The binder covers a patch of strands and adjoining loops on a BIG2 domain-containing protein from Listeria monocytogenes. Much of this surface is made of small residues (alanine, glycine, threonine and valine), with several charged side chains in the loops.

Target sequence: MEPTSVTVDSASKTVKVGETIKITAGVLPSGAPQDVTFTSSDEAKATVANDGTLTGVAKTTSAITVKVKTVSKPSIFKDVSVTVTDA

Starting minibinder, 91 residues: SRFERAVRRLVRVLRRMIREDKFDEEAIRRVVRFIVRMQQLLARLGQGSKRARRIRRIPRAAIRIASAMVDGDSPEEIKRAIREFFRVARS

Here is the predicted structure of the unmutated complex.
Amino acid sequence: MEPTSVTVDSASKTVKVGETIKITAGVLPSGAPQDVTFTSSDEAKATVANDGTLTGVAKTTSAITVKVKTVSKPSIFKDVSVTVTDA
Amino acid sequence: SRFERAVRRLVRVLRRMIREDKFDEEAIRRVVRFIVRMQQLLARLGQGSKRARRIRRIPRAAIRIASAMVDGDSPEEIKRAIREFFRVARS
Repeated sequence: MEPTSVTVDSASKTVKVGETIKITAGVLPSGAPQDVTFTSSDEAKATVANDGTLTGVAKTTSAITVKVKTVSKPSIFKDVSVTVTDA
Repeated sequence: SRFERAVRRLVRVLRRMIREDKFDEEAIRRVVRFIVRMQQLLARLGQGSKRARRIRRIPRAAIRIASAMVDGDSPEEIKRAIREFFRVARS
């Protein structure tokens, strides 16, 4: 069964420099492979670990994107807008 | 350990940056790479362990260096953040 969509707990996230928050993702339908990857569009601003843990590195002037792709079909993804604020 | 090796590698990079007074895009990439590596290693240790809480101070200090460089802070401010990293890494 192939994935048809990625779900996320929020379309946008805000994190302070030096702090971490979690992006929680799921894959539909539930019978499809559930593995996802997280990719930050600018790691100098925010990094994201394989488990969805987002870390603020430097304040943003415009939001950056974390792309959450299914491993089995990378064309199925969801973008999360990320803003980093001063500590 | 992988943790100790990563820290030693960053210390060498930071010393070179101070020596050359050079805080460019490549320097930012190297510090960010360290932060990514450390967060991956910390994820393996579990969030509540006493060891993980103590070790977490090191990438936090590295984040201050990266933030200062990205924000365009003065070389003096960047060097202050680097000296704080050295202090934290020794303790």

On binder helix 2, Val32 rests against target Glu43 and Ala44, and Val36 against target Thr47. On helix 3, Ile63 covers target Gly18 and Val57, while Ser67 and Val70 meet target Ala58. Binder Asp71 forms a salt bridge with target Lys59 but lies near the like-charged target Asp86. All structures and binding outcomes here are computer predictions, not measurements.

## Design 1

The p.Val36Arg mutation boosts predicted affinity over the starting design. On helix 2, valine's contact with target Thr47 gives way to packing and a salt bridge with target Glu43. The charge pairing probably outweighs the loss of contact between binder Val32 and target Ala44. This becomes the current lead.

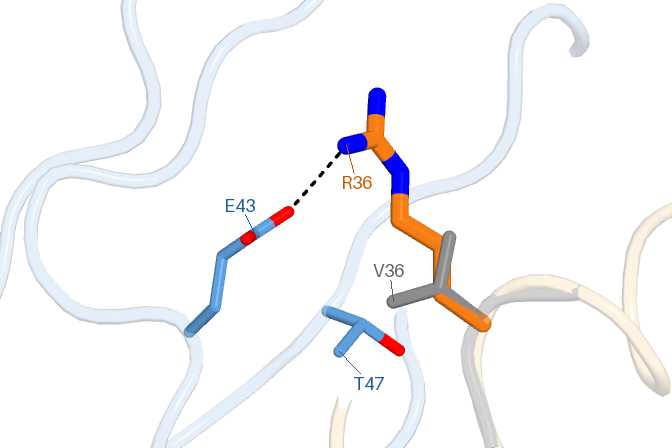
The p.Val36Arg site, with the old side chain gray, the new one orange, and target Glu43 and Thr47 blue. Each close-up shows one of several predicted models, with close polar atoms joined by dashes; the discussion ignores those that don't recur across predictions.

## Design 2

Against the current lead, p.Arg36His/p.Arg60Asn is predicted to be far worse. No reliable binding mode emerges. Histidine, shorter and mostly neutral, is unlikely to preserve the salt bridge to target Glu43, although replacing Arg60, which grazes target Gly18 from helix 3, may also contribute.

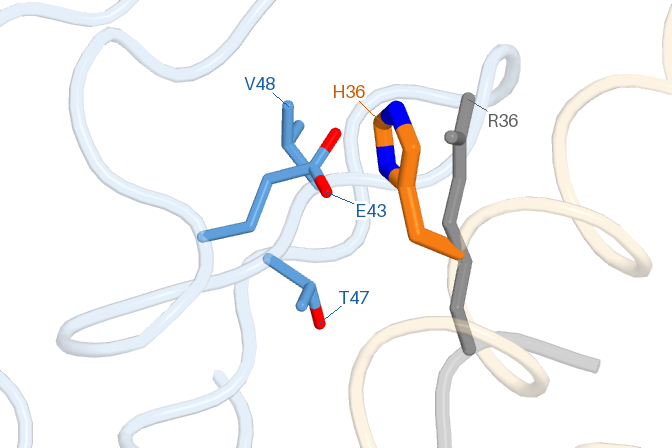
The p.Arg36His site with target Glu43, Thr47 and Val48.

## Design 3

Modelled binding after p.Arg36Tyr/p.Ser67Leu is far weaker. The binder cannot be placed with confidence. Tyrosine lacks the charge to pair with target Glu43, and leucine lacks the hydroxyl through which binder Ser67 hydrogen-bonds to the backbone of target Val57 in the current lead. Either loss could be responsible.

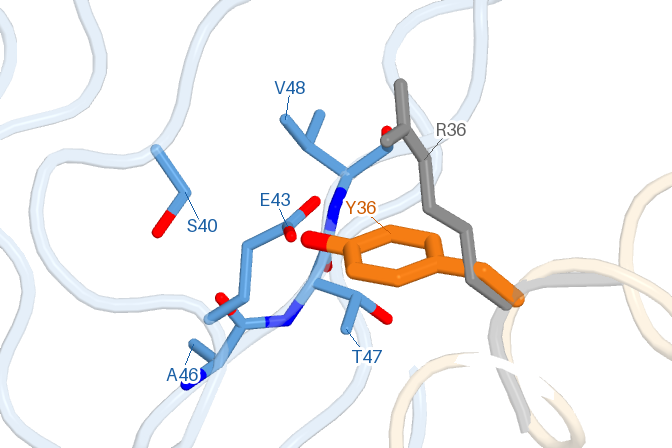
The p.Arg36Tyr site, laid onto the earlier design's pose, with target Glu43, Thr47 and Val48.

## Design 4

The p.Gln40Asn variant is predicted to be a far better binder than the current lead. On helix 2, glutamine only brushes target Asn50, whereas asparagine sits against target Ala49 and Asn50 and hydrogen-bonds to the latter's backbone. Removing one methylene apparently brings the amide into register. The mutation joins Arg36 in the current lead.

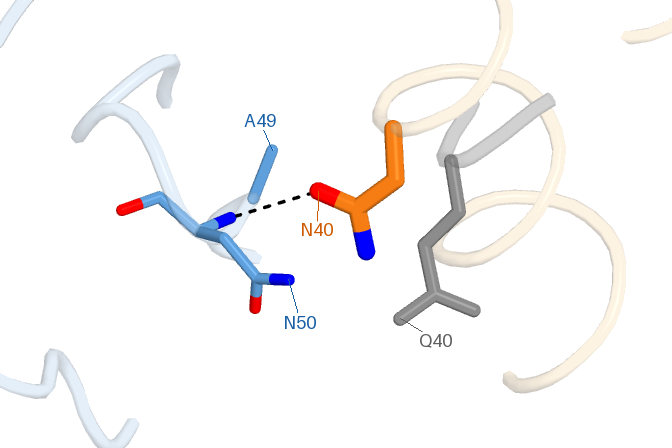
The p.Gln40Asn site with target Ala49 and Asn50.

## Design 5

In this binder, p.Val32Ala/p.Ser91Gln greatly reduces predicted binding. Binder Ala32 still meets target Glu43, and loop position 91 has no lasting contact either way. Binder Ile28 and Ile35 gain contacts with target Ala44 and Val57, respectively, but binder Ser67 loses its hydrogen bond. The smaller residue at 32 may let the binder shift, though neither mutation is tested alone.

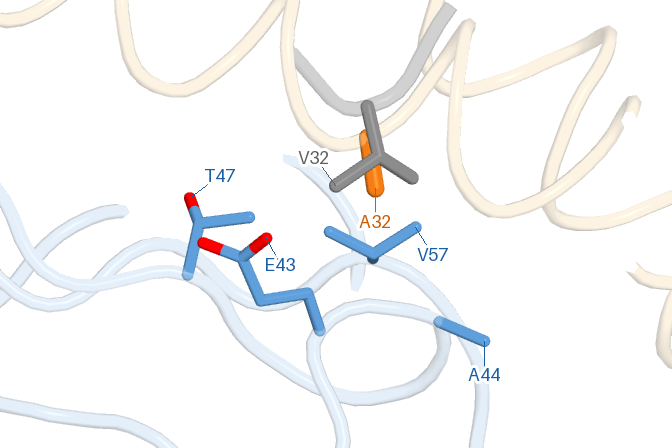
The p.Val32Ala site with target Glu43, Ala44, Thr47 and Val57.

## Design 6

The p.Ile28Ala mutation compromises predicted affinity. Isoleucine on helix 2 just reaches target Ala44, and alanine keeps no steady contact. Even this light touch may be useful, or isoleucine may support the binder's own packing.

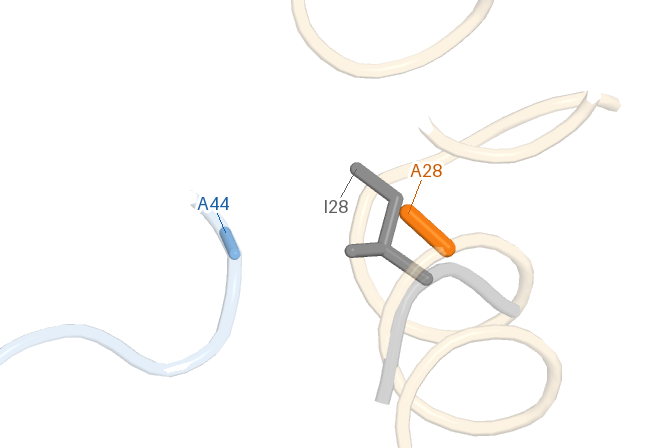
The p.Ile28Ala site with target Ala44.

## Design 7

Compared with the current lead, p.Ile58Val is computed to be roughly equivalent. Neither side chain at this helix 3 position engages the target, which may explain why losing a methyl group is tolerated. The mutation is not carried forward.

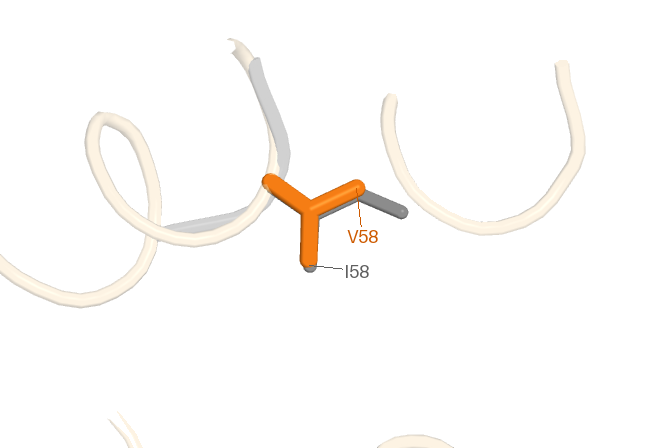
The p.Ile58Val site, with no target residue near enough to draw.

## Design 8

Predicted binding after p.Val70Ala is much weaker. Valine on helix 3 lies against target Ala58, whereas alanine only skims target Ala44 and Ala58. Helix 2 contacts also change: Ile28 settles on target Ala44, and target Thr47 meets binder Val32 instead of Arg36. Valine's bulk seems necessary to seat the binder on such small target residues.

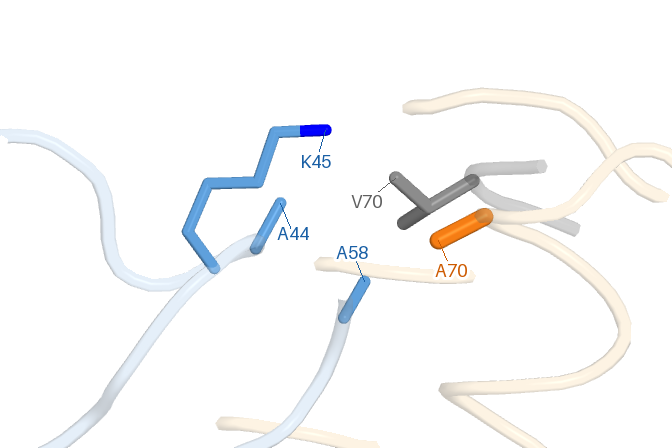
The p.Val70Ala site with target Ala44, Lys45 and Ala58.

## Design 9

The p.Asn40Val variant is modelled as a far worse binder than the current lead. Packing against target Ala49 and Asn50 disappears, along with the backbone hydrogen bond. Valine's side chain has no polar group to offer, which probably explains the loss.

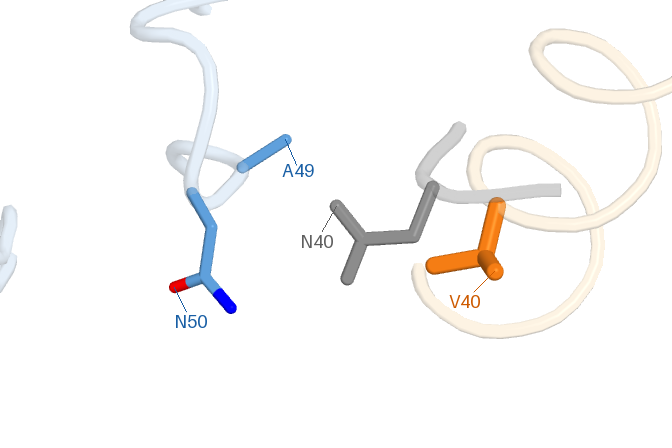
The p.Asn40Val site with target Ala49 and Asn50.

## Design 10

In this binder, p.Val32Asn sharply reduces computed binding. Valine leans on target Glu43, but the variant finds no dependable docking arrangement. Position 32 may need a nonpolar side chain despite its charged neighbour, since glutamate also offers methylene groups to pack against.

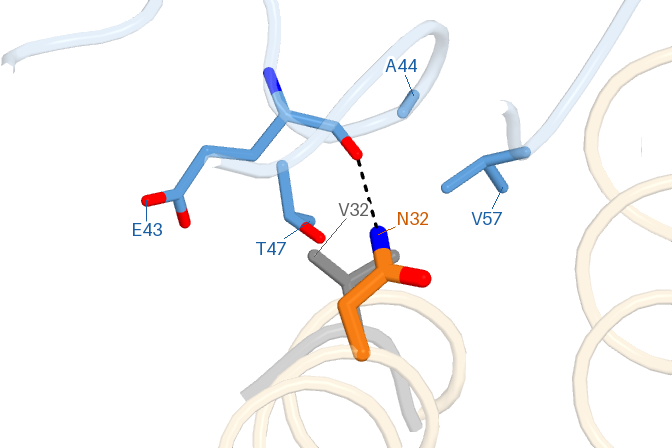
The p.Val32Asn site with target Glu43, Ala44, Thr47 and Val57.

## Design 11

The p.Asn40Leu mutation severely compromises predicted affinity. Leucine keeps none of asparagine's contacts with target Ala49 and Asn50, and new packing between binder Ser67 and target Ala58 does not compensate. Because leucine resembles asparagine in shape, the missing amide is the likely cause.

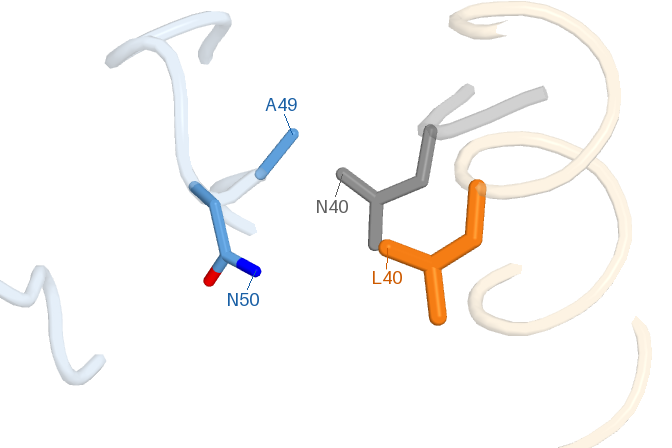
The p.Asn40Leu site with target Ala49 and Asn50.

## Design 12

Relative to the current lead, p.Ser67Pro is predicted to be far worse. No trustworthy complex is found. Proline removes the hydroxyl that bonds to the backbone of target Val57, and its ring may also distort helix 3.

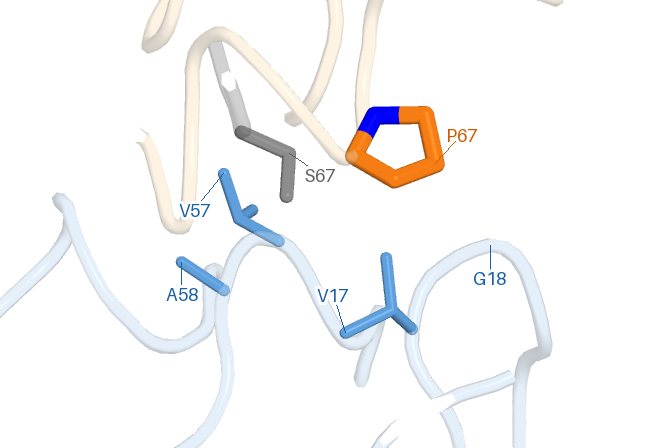
The p.Ser67Pro site, laid onto the earlier design's pose, with target Val17, Gly18, Val57 and Ala58.

## Design 13

Binding after p.Ile28Trp is expected to be far weaker. Isoleucine makes only glancing contact with target Ala44, and with tryptophan the binder's placement becomes uncertain. The large ring may not fit, but there are no contacts to confirm this.

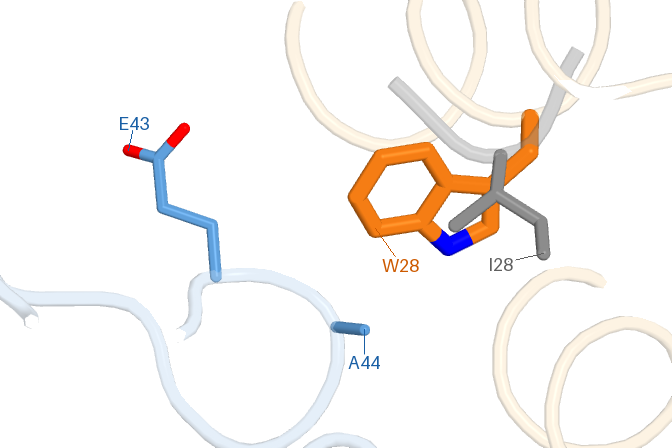
The p.Ile28Trp site with target Glu43 and Ala44.

## Design 14

The p.Val32Ala/p.Gln39Thr variant is a far worse predicted binder than the current lead. On helix 2, Gln39 grazes target Thr20, Ala49 and Thr55, while threonine presses against target Ala49 and Thr53. As in design 5, binder Ala32 still meets target Glu43, binder Ile28 packs against target Ala44, and binder Ser67 loses its hydrogen bond. The repetition casts suspicion on the shared mutation without isolating it.

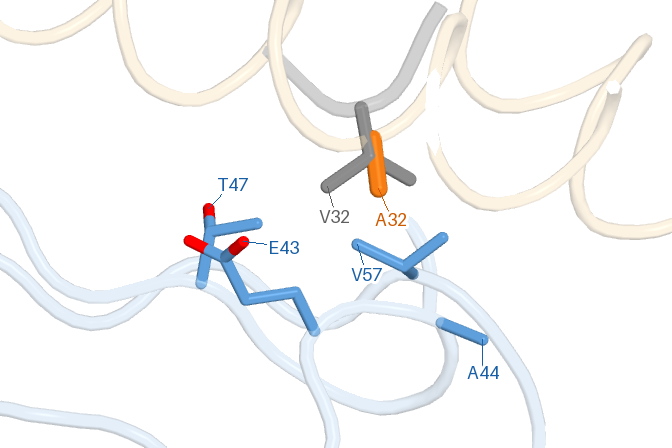
The p.Val32Ala site with target Glu43, Ala44, Thr47 and Val57.

## Design 15

In this binder, p.Asp71Asn leaves predicted binding about the same. In the current lead, Asp71 on helix 3 merely brushes target Ala58, and asparagine brushes target Ala58 and Lys59. The charge appears dispensable, despite the salt bridge in the starting design. Aspartate is retained.

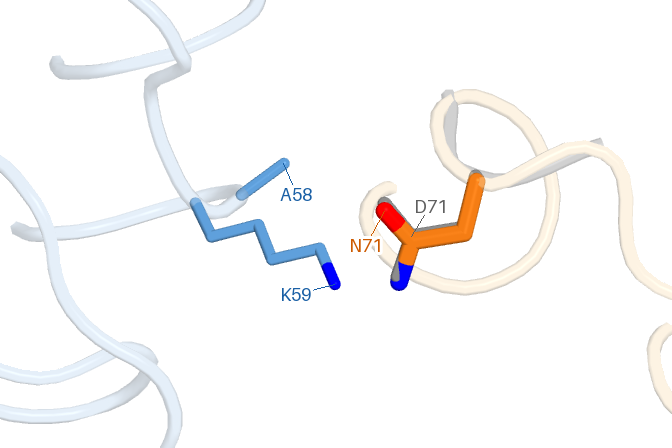
The p.Asp71Asn site with target Ala58 and Lys59.

## Design 16

The p.Gln39Met/p.Ile63Leu mutations greatly compromise modelled affinity. Methionine keeps glutamine's light contacts and adds one with target Thr53. Leucine holds target Gly18 and Val57 but loses target Thr55, and target Thr47 passes from binder Arg36 to Val32. Different branching at position 63 may spoil the fit, although both positions change together.

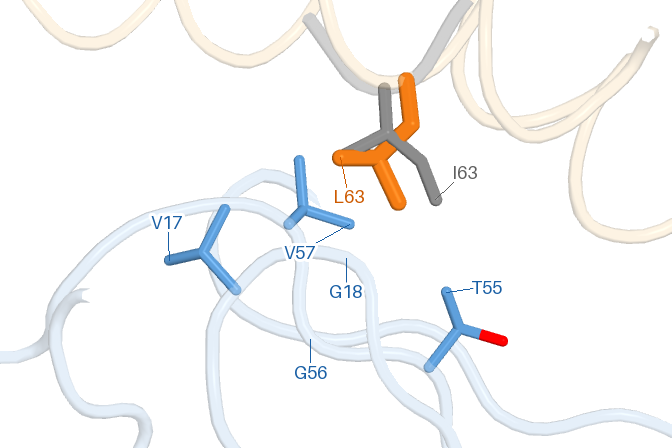
The p.Ile63Leu site with target Gly18, Thr55 and Val57.

## Design 17

Against the current lead, p.Asn40Asp is computed to be far worse. Aspartate barely reaches target Ala49 and Asn50, and the backbone hydrogen bond is gone. It matches asparagine in size but is charged and cannot donate a hydrogen bond, suggesting that this site favors a neutral donor.

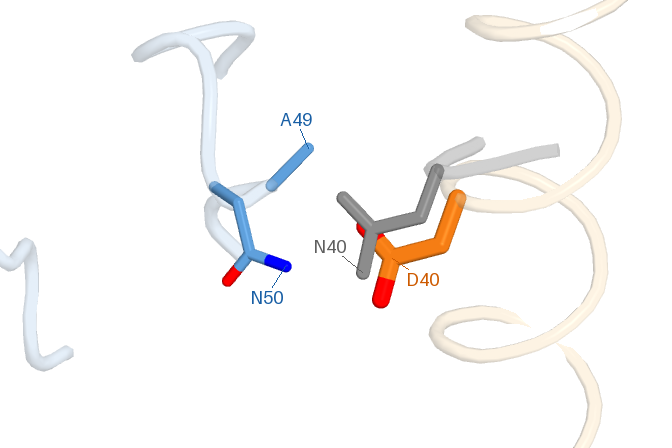
The p.Asn40Asp site with target Ala49 and Asn50.

## Design 18

Predicted binding after p.Gln39Met/p.Arg83Asn is stronger. Methionine, like glutamine, only skims target Thr20, Ala49 and Thr55, and position 83 on helix 4 has no persistent target contact before or after. The contacts do not explain the gain, and neither mutation can be credited alone. Both enter the current lead.

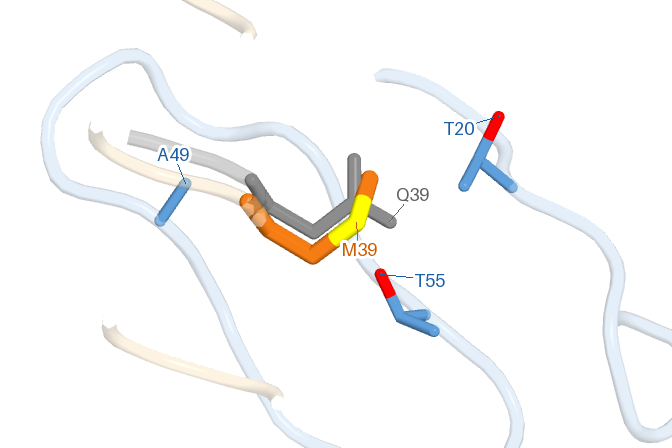
The p.Gln39Met site with target Thr20, Ala49 and Thr55.

## What the target wants from a binder

The best overall is design 18, which carries p.Val36Arg/p.Gln39Met/p.Gln40Asn/p.Arg83Asn. Its interface is modelled with confidence, and it is predicted to bind far better than the starting design.

Final sequence: SRFERAVRRLVRVLRRMIREDKFDEEAIRRVVRFIRRMMNLLARLGQGSKRARRIRRIPRAAIRIASAMVDGDSPEEIKRAINEFFRVARS

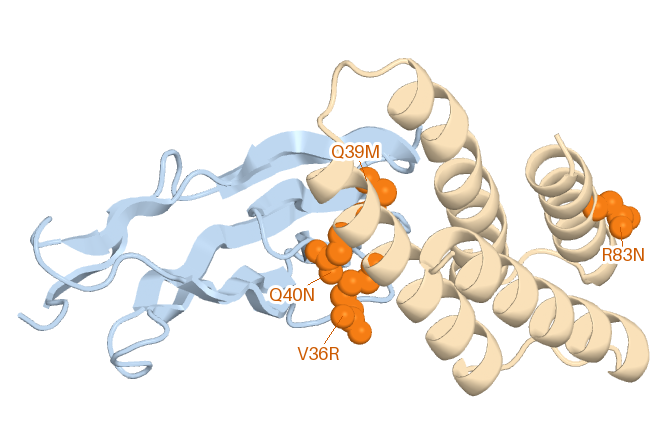
The final complex, with the target pale blue, the binder pale orange, and side chains that differ from the start as orange spheres.

On binder helix 2, the predictions favor arginine at 36 to pair with target Glu43, valine at 32 to pack against the same residue, and asparagine at 40 to bond to the backbone of target Asn50. Position 40 appears to need both the short reach and the neutral amide, since glutamine, valine, leucine and aspartate all fare far worse.

On helix 3, they favor close packing against small residues and another backbone hydrogen bond: isoleucine at 63 over target Gly18 and Val57, valine at 70 against target Lys45 and Ala58, and serine at 67 bonded to target Val57. Binder Asp71 pairs with target Lys59 in the final model, but asparagine is tolerated there in an earlier lead, as is valine at binder position 58.

The predictions argue against alanine or tryptophan at binder position 28, asparagine at 32, proline at 67 and alanine at 70. Alanine at 32, histidine or tyrosine at 36, and leucine at 63 or 67 also warrant caution, although each is seen only alongside a second mutation.